User: The target is a Thermofilum protein containing a transcription regulator TrmB N-terminal domain: MSEFRDAVEVLRKLGFSDYEAKAYAALLAMGELTPREISSATNIPYTKVYDALKKLEARGWAMVVSRSPLVYAPKKVEEAIAIEKRKIEERLKEAEEKLKTLEKAGSVATGIYVIRNFTALIKAIRNLLADSSEVYMVISSERLFENIKSLVSKGKIKGVIDIDMQAPRYGEWRKAQLNSPLDIIIADSSKLILHFSLLSLHEKTSGVLVLDREIASAATEYFMRIWKNAENPGMAESI

The starting nanobody, numbered sequentially like the target, is: QVQLVESGGGLVQPGRSLRLSCAASGYPYIIGLAAWYRQAPGKQRELVASINLEDSTNYADSVKGRFTISRDNGKNTVYLQMNSLKPEDTAVYYCNVGRGNYWGQGTQVTVSS

A model of the two together, with the target as the first chain:
């Protein structure tokens, strides 16, 4: 009977064994049945039908309605599916909680990511700027600035550049005499990118992405001190 | 009320065929387990053919190869195709569905020259 086979196949895809699926489908098709009647209505060996019914009962998909003689009834399809939905939701919630705990343990060890080349650095900065609403920058590398200034087009931007550099039109910029080989880009006081403008000794390291609120907060305080002491570009002396 | 009505019986010459039908009215389930039994005068009722939810069939040795059980759940009907009939097949034929607790009135099959 094709309806029976289709039901068994669907139940097997939900994780039921062959005998469990056949026993439940027989109960749906024929109503309340004894184990012997289930064995007769299906190709389940009589010695195996009892175990299949016990498993269905434990799962909440079948219930005993008489014990003398032993008679099983199926849980209604809607109710049985509701039981499975609830179980799956509970398992997914537990999995999320436990996996996030493991991820947090790893993140304490991996919240700092090395950026190994200049192309990767520009991509990381592009993503940082796209995903952020407030960005603070201290940029002394002309090479870096020339590659990222076109990306400065939205959000609250405050930047300090070297006195010899040209501010872009978008954002709020100040100038200072910067002697540090370190460029800093801080996003939303929660993450930052550091760029090492001078060198790599024997390593191809262009910078570091830091996903740490305490470090980003400290970097923000450092930025604010530089910002406070920097000159506005509109204050340049004329002759 | 569940009612089973057999039909298709009659008087037929040896070697001929008959098709018995069993219509189930008021049956609240799918016809998953069905059987045909027969009873000749002075003899016990014997199983002739059965079919289950997986389309597995059983036949009495005396009818294997000559009789075929089938069902049509769209019509709530069970069939017995009886070919190459013999005088020994003369009996009242009964259908049985479900848990074996629903029986028809029977239909007479007589195979005689």

Model: All structures and binding outcomes here are computed predictions, not measurements.

User: I'm planning serine in place of the binder's Ile30 and histidine in place of its Gly98. Ile30, in CDR1, touches target Met1 and Ala29; Gly98, in CDR3, grazes target Met30. What happens to binding?

Model: Predicted binding increases, making this the running best. Ser30 keeps both contacts, including a backbone hydrogen bond with target Ala29, while His98 hydrogen-bonds to target Glu37. That added reach may help, though neither swap is tested alone.

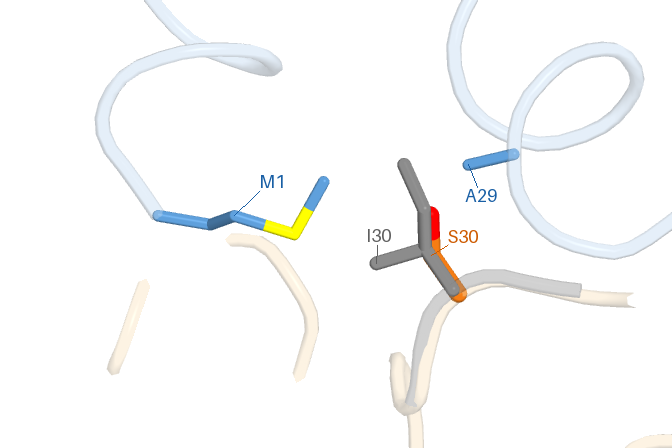
Serine (orange) in place of Ile30 (gray), with target Met1 and Ala29 (blue). Here and below, any dashes link polar atoms that lie close in one sampled model; a bond that most other predictions lack is treated as absent in the text.

User: Would tyrosine in place of Ser30, with threonine in place of Arg99, outcompete the running best? Ser30 meets target Met1 and Ala29; Arg99, in CDR3, touches target Met30 and bonds to the Glu32 backbone.

Model: Yes, it is predicted to, and both swaps carry forward. Tyr30 preserves the serine's contacts, while Thr99 rests against target Glu37. A broader side chain at 30 or a more compact one at 99 could be responsible.

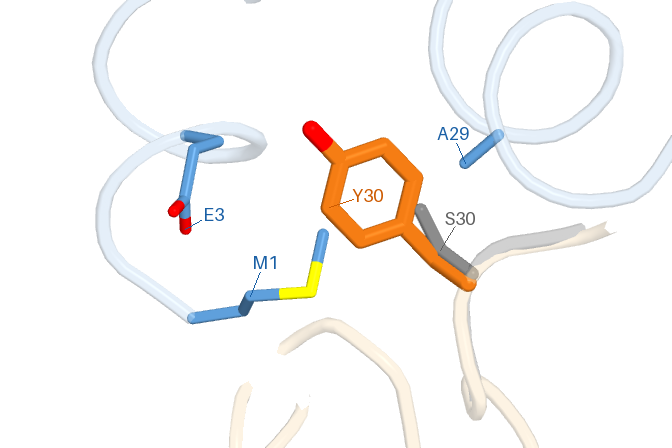
Tyrosine in place of Ser30, with target Met1, Glu3 and Ala29.

User: Glu54, in CDR2, forms a salt bridge with target Lys22, hydrogen-bonds to Asn43 and touches Phe4 and Thr42. Does tyrosine in place of Glu54 bind more tightly?

Model: No, far less tightly in the prediction. The ring reaches target Phe4, Val8 and Thr42, but the salt bridge and Asn43 bonds disappear. Aromatic packing apparently cannot replace that polar network.

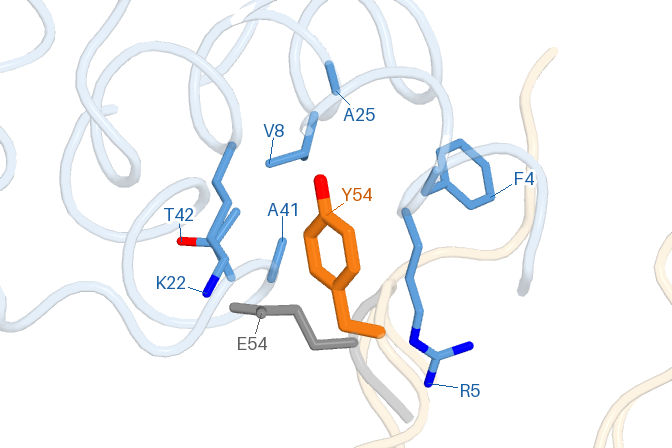
Tyrosine in place of Glu54, with target Phe4, Val8, Lys22 and Thr42.

User: How would you describe the impact of glutamine in place of Leu53? This CDR2 leucine nestles among target Met1, Phe4, Ala26, Met30 and Ala41.

Model: Strongly negative, as modelled. Gln53 retains the backbone hydrogen bonds to target Met1 and Ala41 but stops packing against Met1 and Ala26. A polar amide probably suits this greasy pocket poorly.

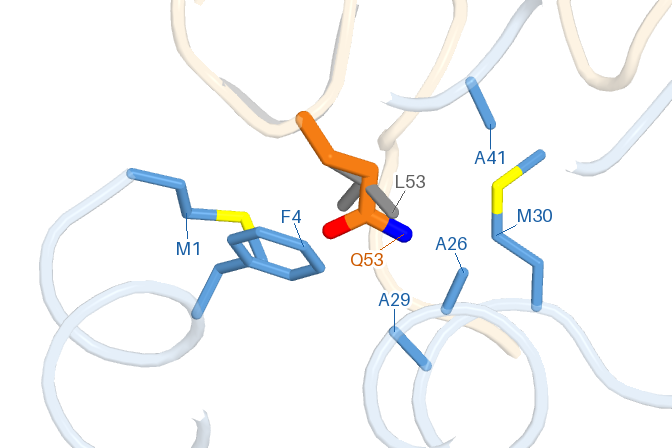
Glutamine in place of Leu53, with target Met1, Phe4, Ala26, Met30 and Ala41.

User: Is aspartate in place of Glu54, with proline in place of His98, likely to hurt? Glu54 holds target Lys22 and Asn43, and His98 now leans on target Met30.

Model: Yes, it is expected to hurt badly. Asp54 touches only target Phe4, and Pro98 makes no lasting contact. Aspartate keeps the charge but seems too short to reach the polar partners; proline may also constrain CDR3.

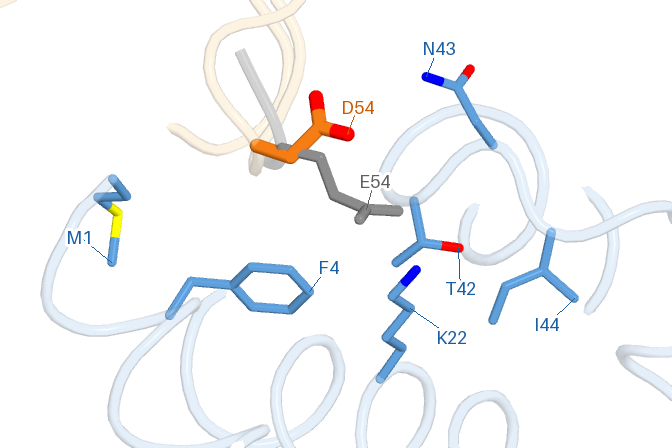
Aspartate in place of Glu54, with target Phe4, Lys22, Thr42 and Asn43.

User: Histidine in place of Leu33, a CDR1 residue lying against target Ser40 and Ala41: keep or toss?

Model: Keep; predicted binding improves, and this becomes the running best. His33 has the same partners, while binder Asn52 gains packing with target Thr42 and binder His98 bonds to the target's Met30 backbone. The benefit may come from the neighbouring loops settling more snugly.

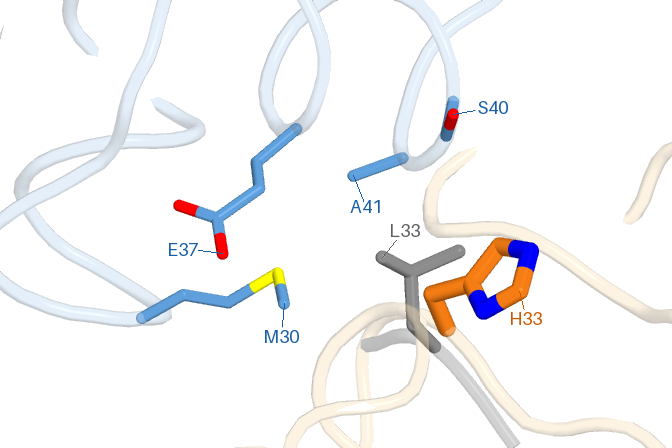
Histidine in place of Leu33, with target Met30, Glu37, Ser40 and Ala41.

User: I'm planning glycine in place of Asp55 and tyrosine in place of His98. Asp55, in CDR2, pairs with target Arg5 and bonds to the Met1 backbone; His98 contacts target Met30 and Leu33. What happens?

Model: Computed binding drops sharply. Gly55 has no stable partner, Tyr98 shifts to target Glu37 and Ser40, and binder Leu53 loses part of its hold. The missing salt bridge is a plausible cause, but both swaps may contribute.

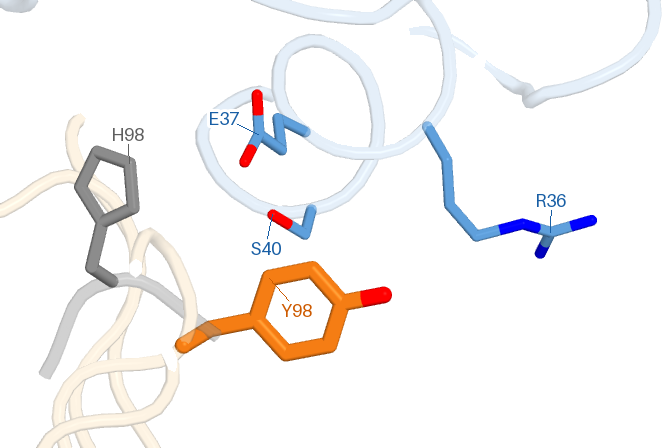
Tyrosine in place of His98, with the old binder laid onto the new pose near target Arg36, Glu37 and Ser40.

User: Would phenylalanine in place of Tyr29, with valine in place of Thr99, outcompete the running best? Tyr29, in CDR1, covers target Met30 and Gly31; Thr99 now hydrogen-bonds to target Glu37.

Model: No, it is predicted to lose. Phe29 keeps its neighbours, and Val99 touches target Glu37 and Ser40 without the hydrogen bond. Binder His98 also loses its bond to target Met30. Each swap removes a hydroxyl, and the contacts suggest, without proving, that threonine's matters.

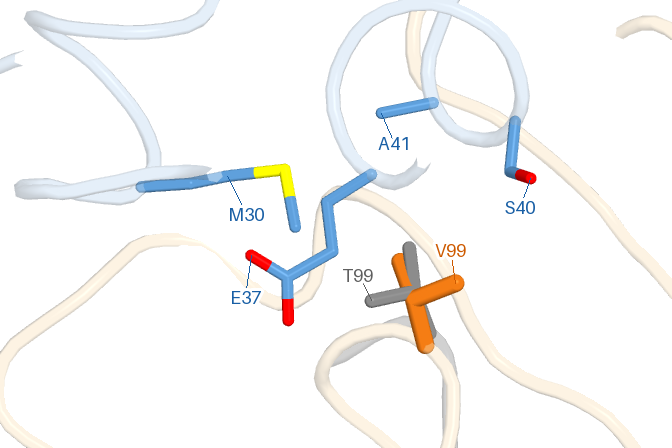
Valine in place of Thr99, with target Met30, Glu37 and Ser40.

User: Does valine in place of Glu54, with methionine in place of Asp55, bind more tightly? The acids pair with target Lys22 and Arg5, respectively.

Model: No, modelled binding is much weaker. Val54 touches target Phe4, Thr42 and Asn43, and Met55 touches target Met1, but both salt bridges vanish. Nonpolar contact seems a poor substitute beside these positive charges.

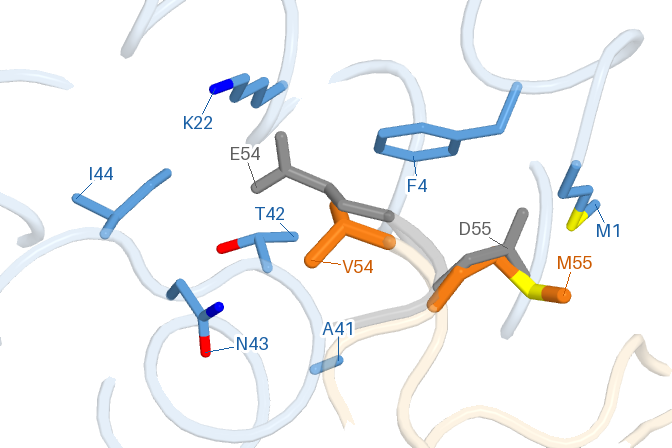
Valine in place of Glu54 and methionine in place of Asp55, with target Met1, Phe4, Lys22 and Asn43.

User: What is the impact of phenylalanine in place of Tyr30, with aspartate in place of Glu54? Tyr30 touches target Met1, Glu3 and Ala29; Glu54 links target Lys22 and Asn43.

Model: Very negative, by prediction. Phe30 gives up only target Glu3, whereas Asp54 again keeps nothing but target Phe4. Seeing this alongside a different second swap strengthens the inference that glutamate's length matters.

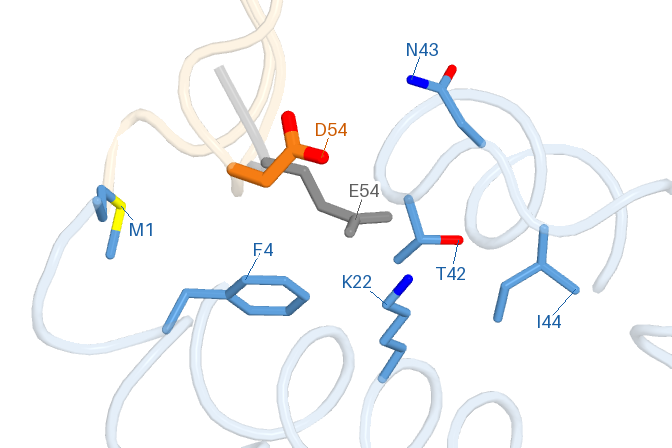
Aspartate in place of Glu54, with target Phe4, Lys22, Thr42 and Asn43.

User: Is tryptophan in place of Leu53, with histidine in place of Thr99, likely to hurt? Leu53 fills the pocket by target Phe4 and Ala26, and Thr99 bonds to target Glu37.

Model: Yes, the predicted loss is large. No reliable binding arrangement emerges, so contacts cannot explain it. Tryptophan may be too bulky for the pocket, but that is a guess.

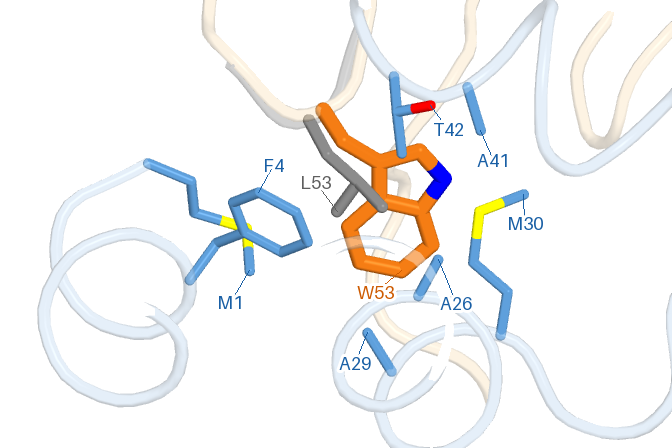
Tryptophan in place of Leu53, laid onto the earlier design's pose among target Phe4, Ala26, Met30 and Ala41.

User: His33 rests on target Ser40 and Ala41, and Glu54 engages target Lys22 and Asn43. Tyrosine in place of His33, with asparagine in place of Glu54: keep or toss?

Model: Toss; computed binding worsens greatly. Tyr33 retains only target Ser40, and Asn54 only bonds to the target's Thr42 backbone. Asparagine probably lacks the necessary charge and reach, though the larger ring could also interfere.

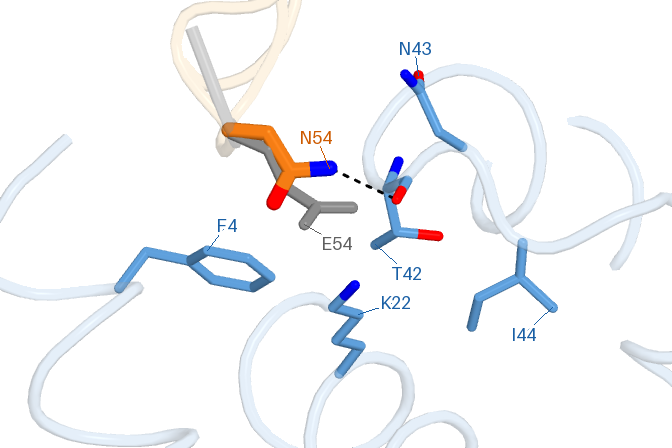
Asparagine in place of Glu54, with target Lys22, Thr42 and Asn43.

User: This step puts leucine in place of Asp55, which holds target Arg5 and the Met1 backbone. What happens to binding?

Model: It falls steeply in the prediction. Leu55 lies against target Met1 but forms neither the salt bridge nor the hydrogen bond. As a lone swap, this is direct evidence for Asp55, most likely for its carboxylate.

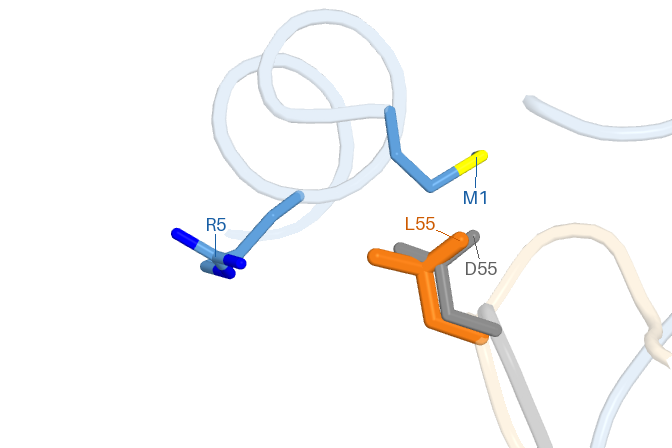
Leucine in place of Asp55, with target Met1 and Arg5.

User: Would arginine in place of Tyr29, with asparagine in place of His98, outcompete the running best? Tyr29 covers target Met30 and Gly31; His98 touches target Leu33 and bonds to Met30.

Model: No, it is expected to lose heavily. Arg29 merely brushes target Ala29, and Asn98 touches target Met30 without the hydrogen bond. Binder Asn101 also loses its bond to target Glu37. Removing both rings plausibly loosens the packing around target Met30.

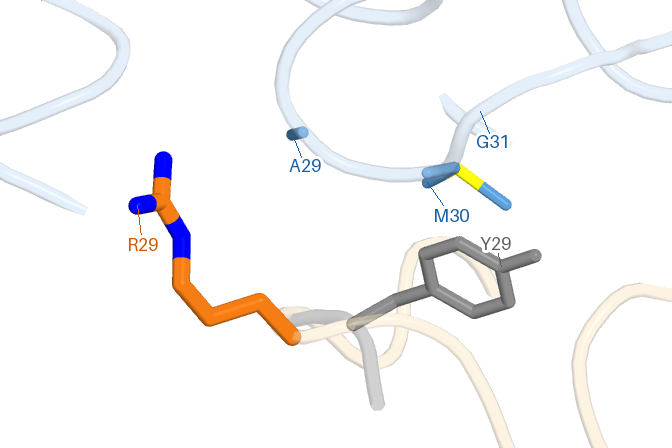
Arginine in place of Tyr29, with target Ala29, Met30 and Gly31.

User: Does tyrosine in place of both Gly32 and His33 bind more tightly? In CDR1, Gly32 skims target Met30, while His33 meets target Ser40 and Ala41.

Model: No, far less tightly, as modelled. Tyr32 reaches target Met1 and Ala29, but binder Tyr30 loses its packing and backbone bond with that alanine, and Tyr33 hardly meets the target. The added bulk probably crowds the loop out of position.

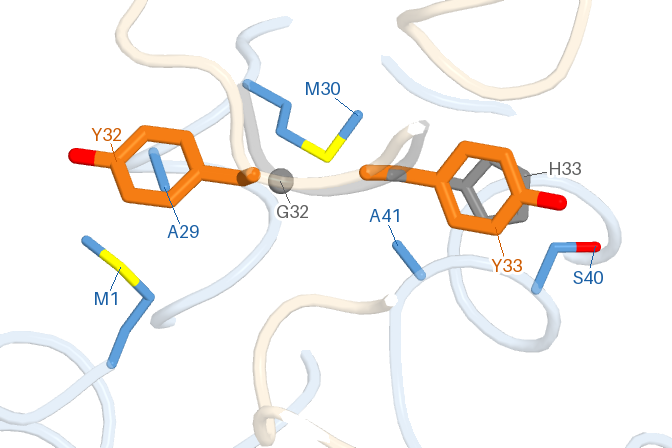
Tyrosines in place of Gly32 and His33, with target Met1, Ala29, Met30, Ser40 and Ala41.

User: How would you describe the impact of leucine in place of Glu54, with valine in place of His98? Glu54 bonds to target Lys22 and Asn43, and His98 to the target's Met30 backbone.

Model: Strongly negative, by prediction. Leu54 touches target Phe4, Thr42 and Asn43 without polar bonds, and Val98 makes no consistent contact. Binder Asn52 and Ser56 also lose their bonds to target Thr42 and Asn43, suggesting disruption across CDR2, though the two swaps cannot be separated.

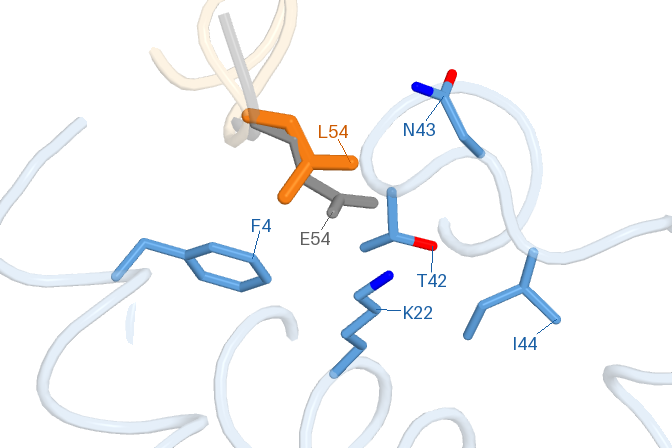
Leucine in place of Glu54, with target Phe4, Lys22, Thr42 and Asn43.

User: Which design is best overall, and what does this target want?

Model: The best carries Tyr30, His33, His98 and Thr99, and is predicted to bind far better than the start, with a confidently modelled interface: QVQLVESGGGLVQPGRSLRLSCAASGYPYYIGHAAWYRQAPGKQRELVASINLEDSTNYADSVKGRFTISRDNGKNTVYLQMNSLKPEDTAVYYCNVHTGNYWGQGTQVTVSS

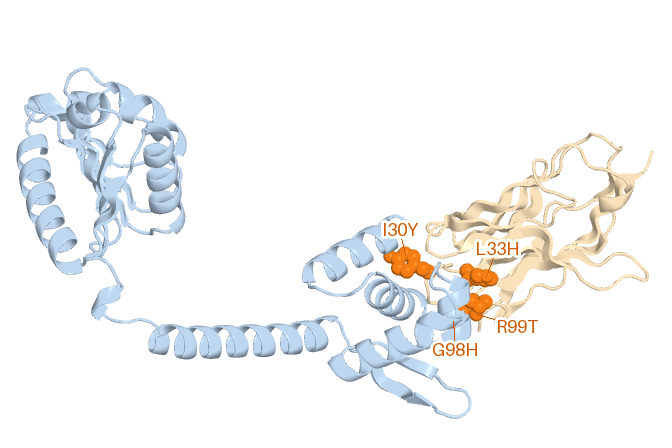
The final complex, with the target pale blue, the binder pale orange and the changed side chains as orange spheres.

The predictions favor preserving the binder's CDR2 core. Position 53 wants a medium-sized hydrophobic side chain, leucine, in the pocket around target Phe4, Ala26 and Met30. Position 54 wants glutamate's charge and length to reach target Lys22 and Asn43, and position 55 wants aspartate for target Arg5 and the Met1 backbone.

Around that core, they favor binder His33 beside target Ser40 and Ala41. Paired swaps give less direct support for binder Tyr29, Tyr30 and His98 around target Ala29 and Met30, a small residue at binder position 32, and binder Thr99 offering a hydroxyl to target Glu37.

They argue against making position 53 polar, shortening Glu54, trading either acid for an uncharged side chain and, more tentatively, adding bulky rings at binder positions 32, 33 or 53.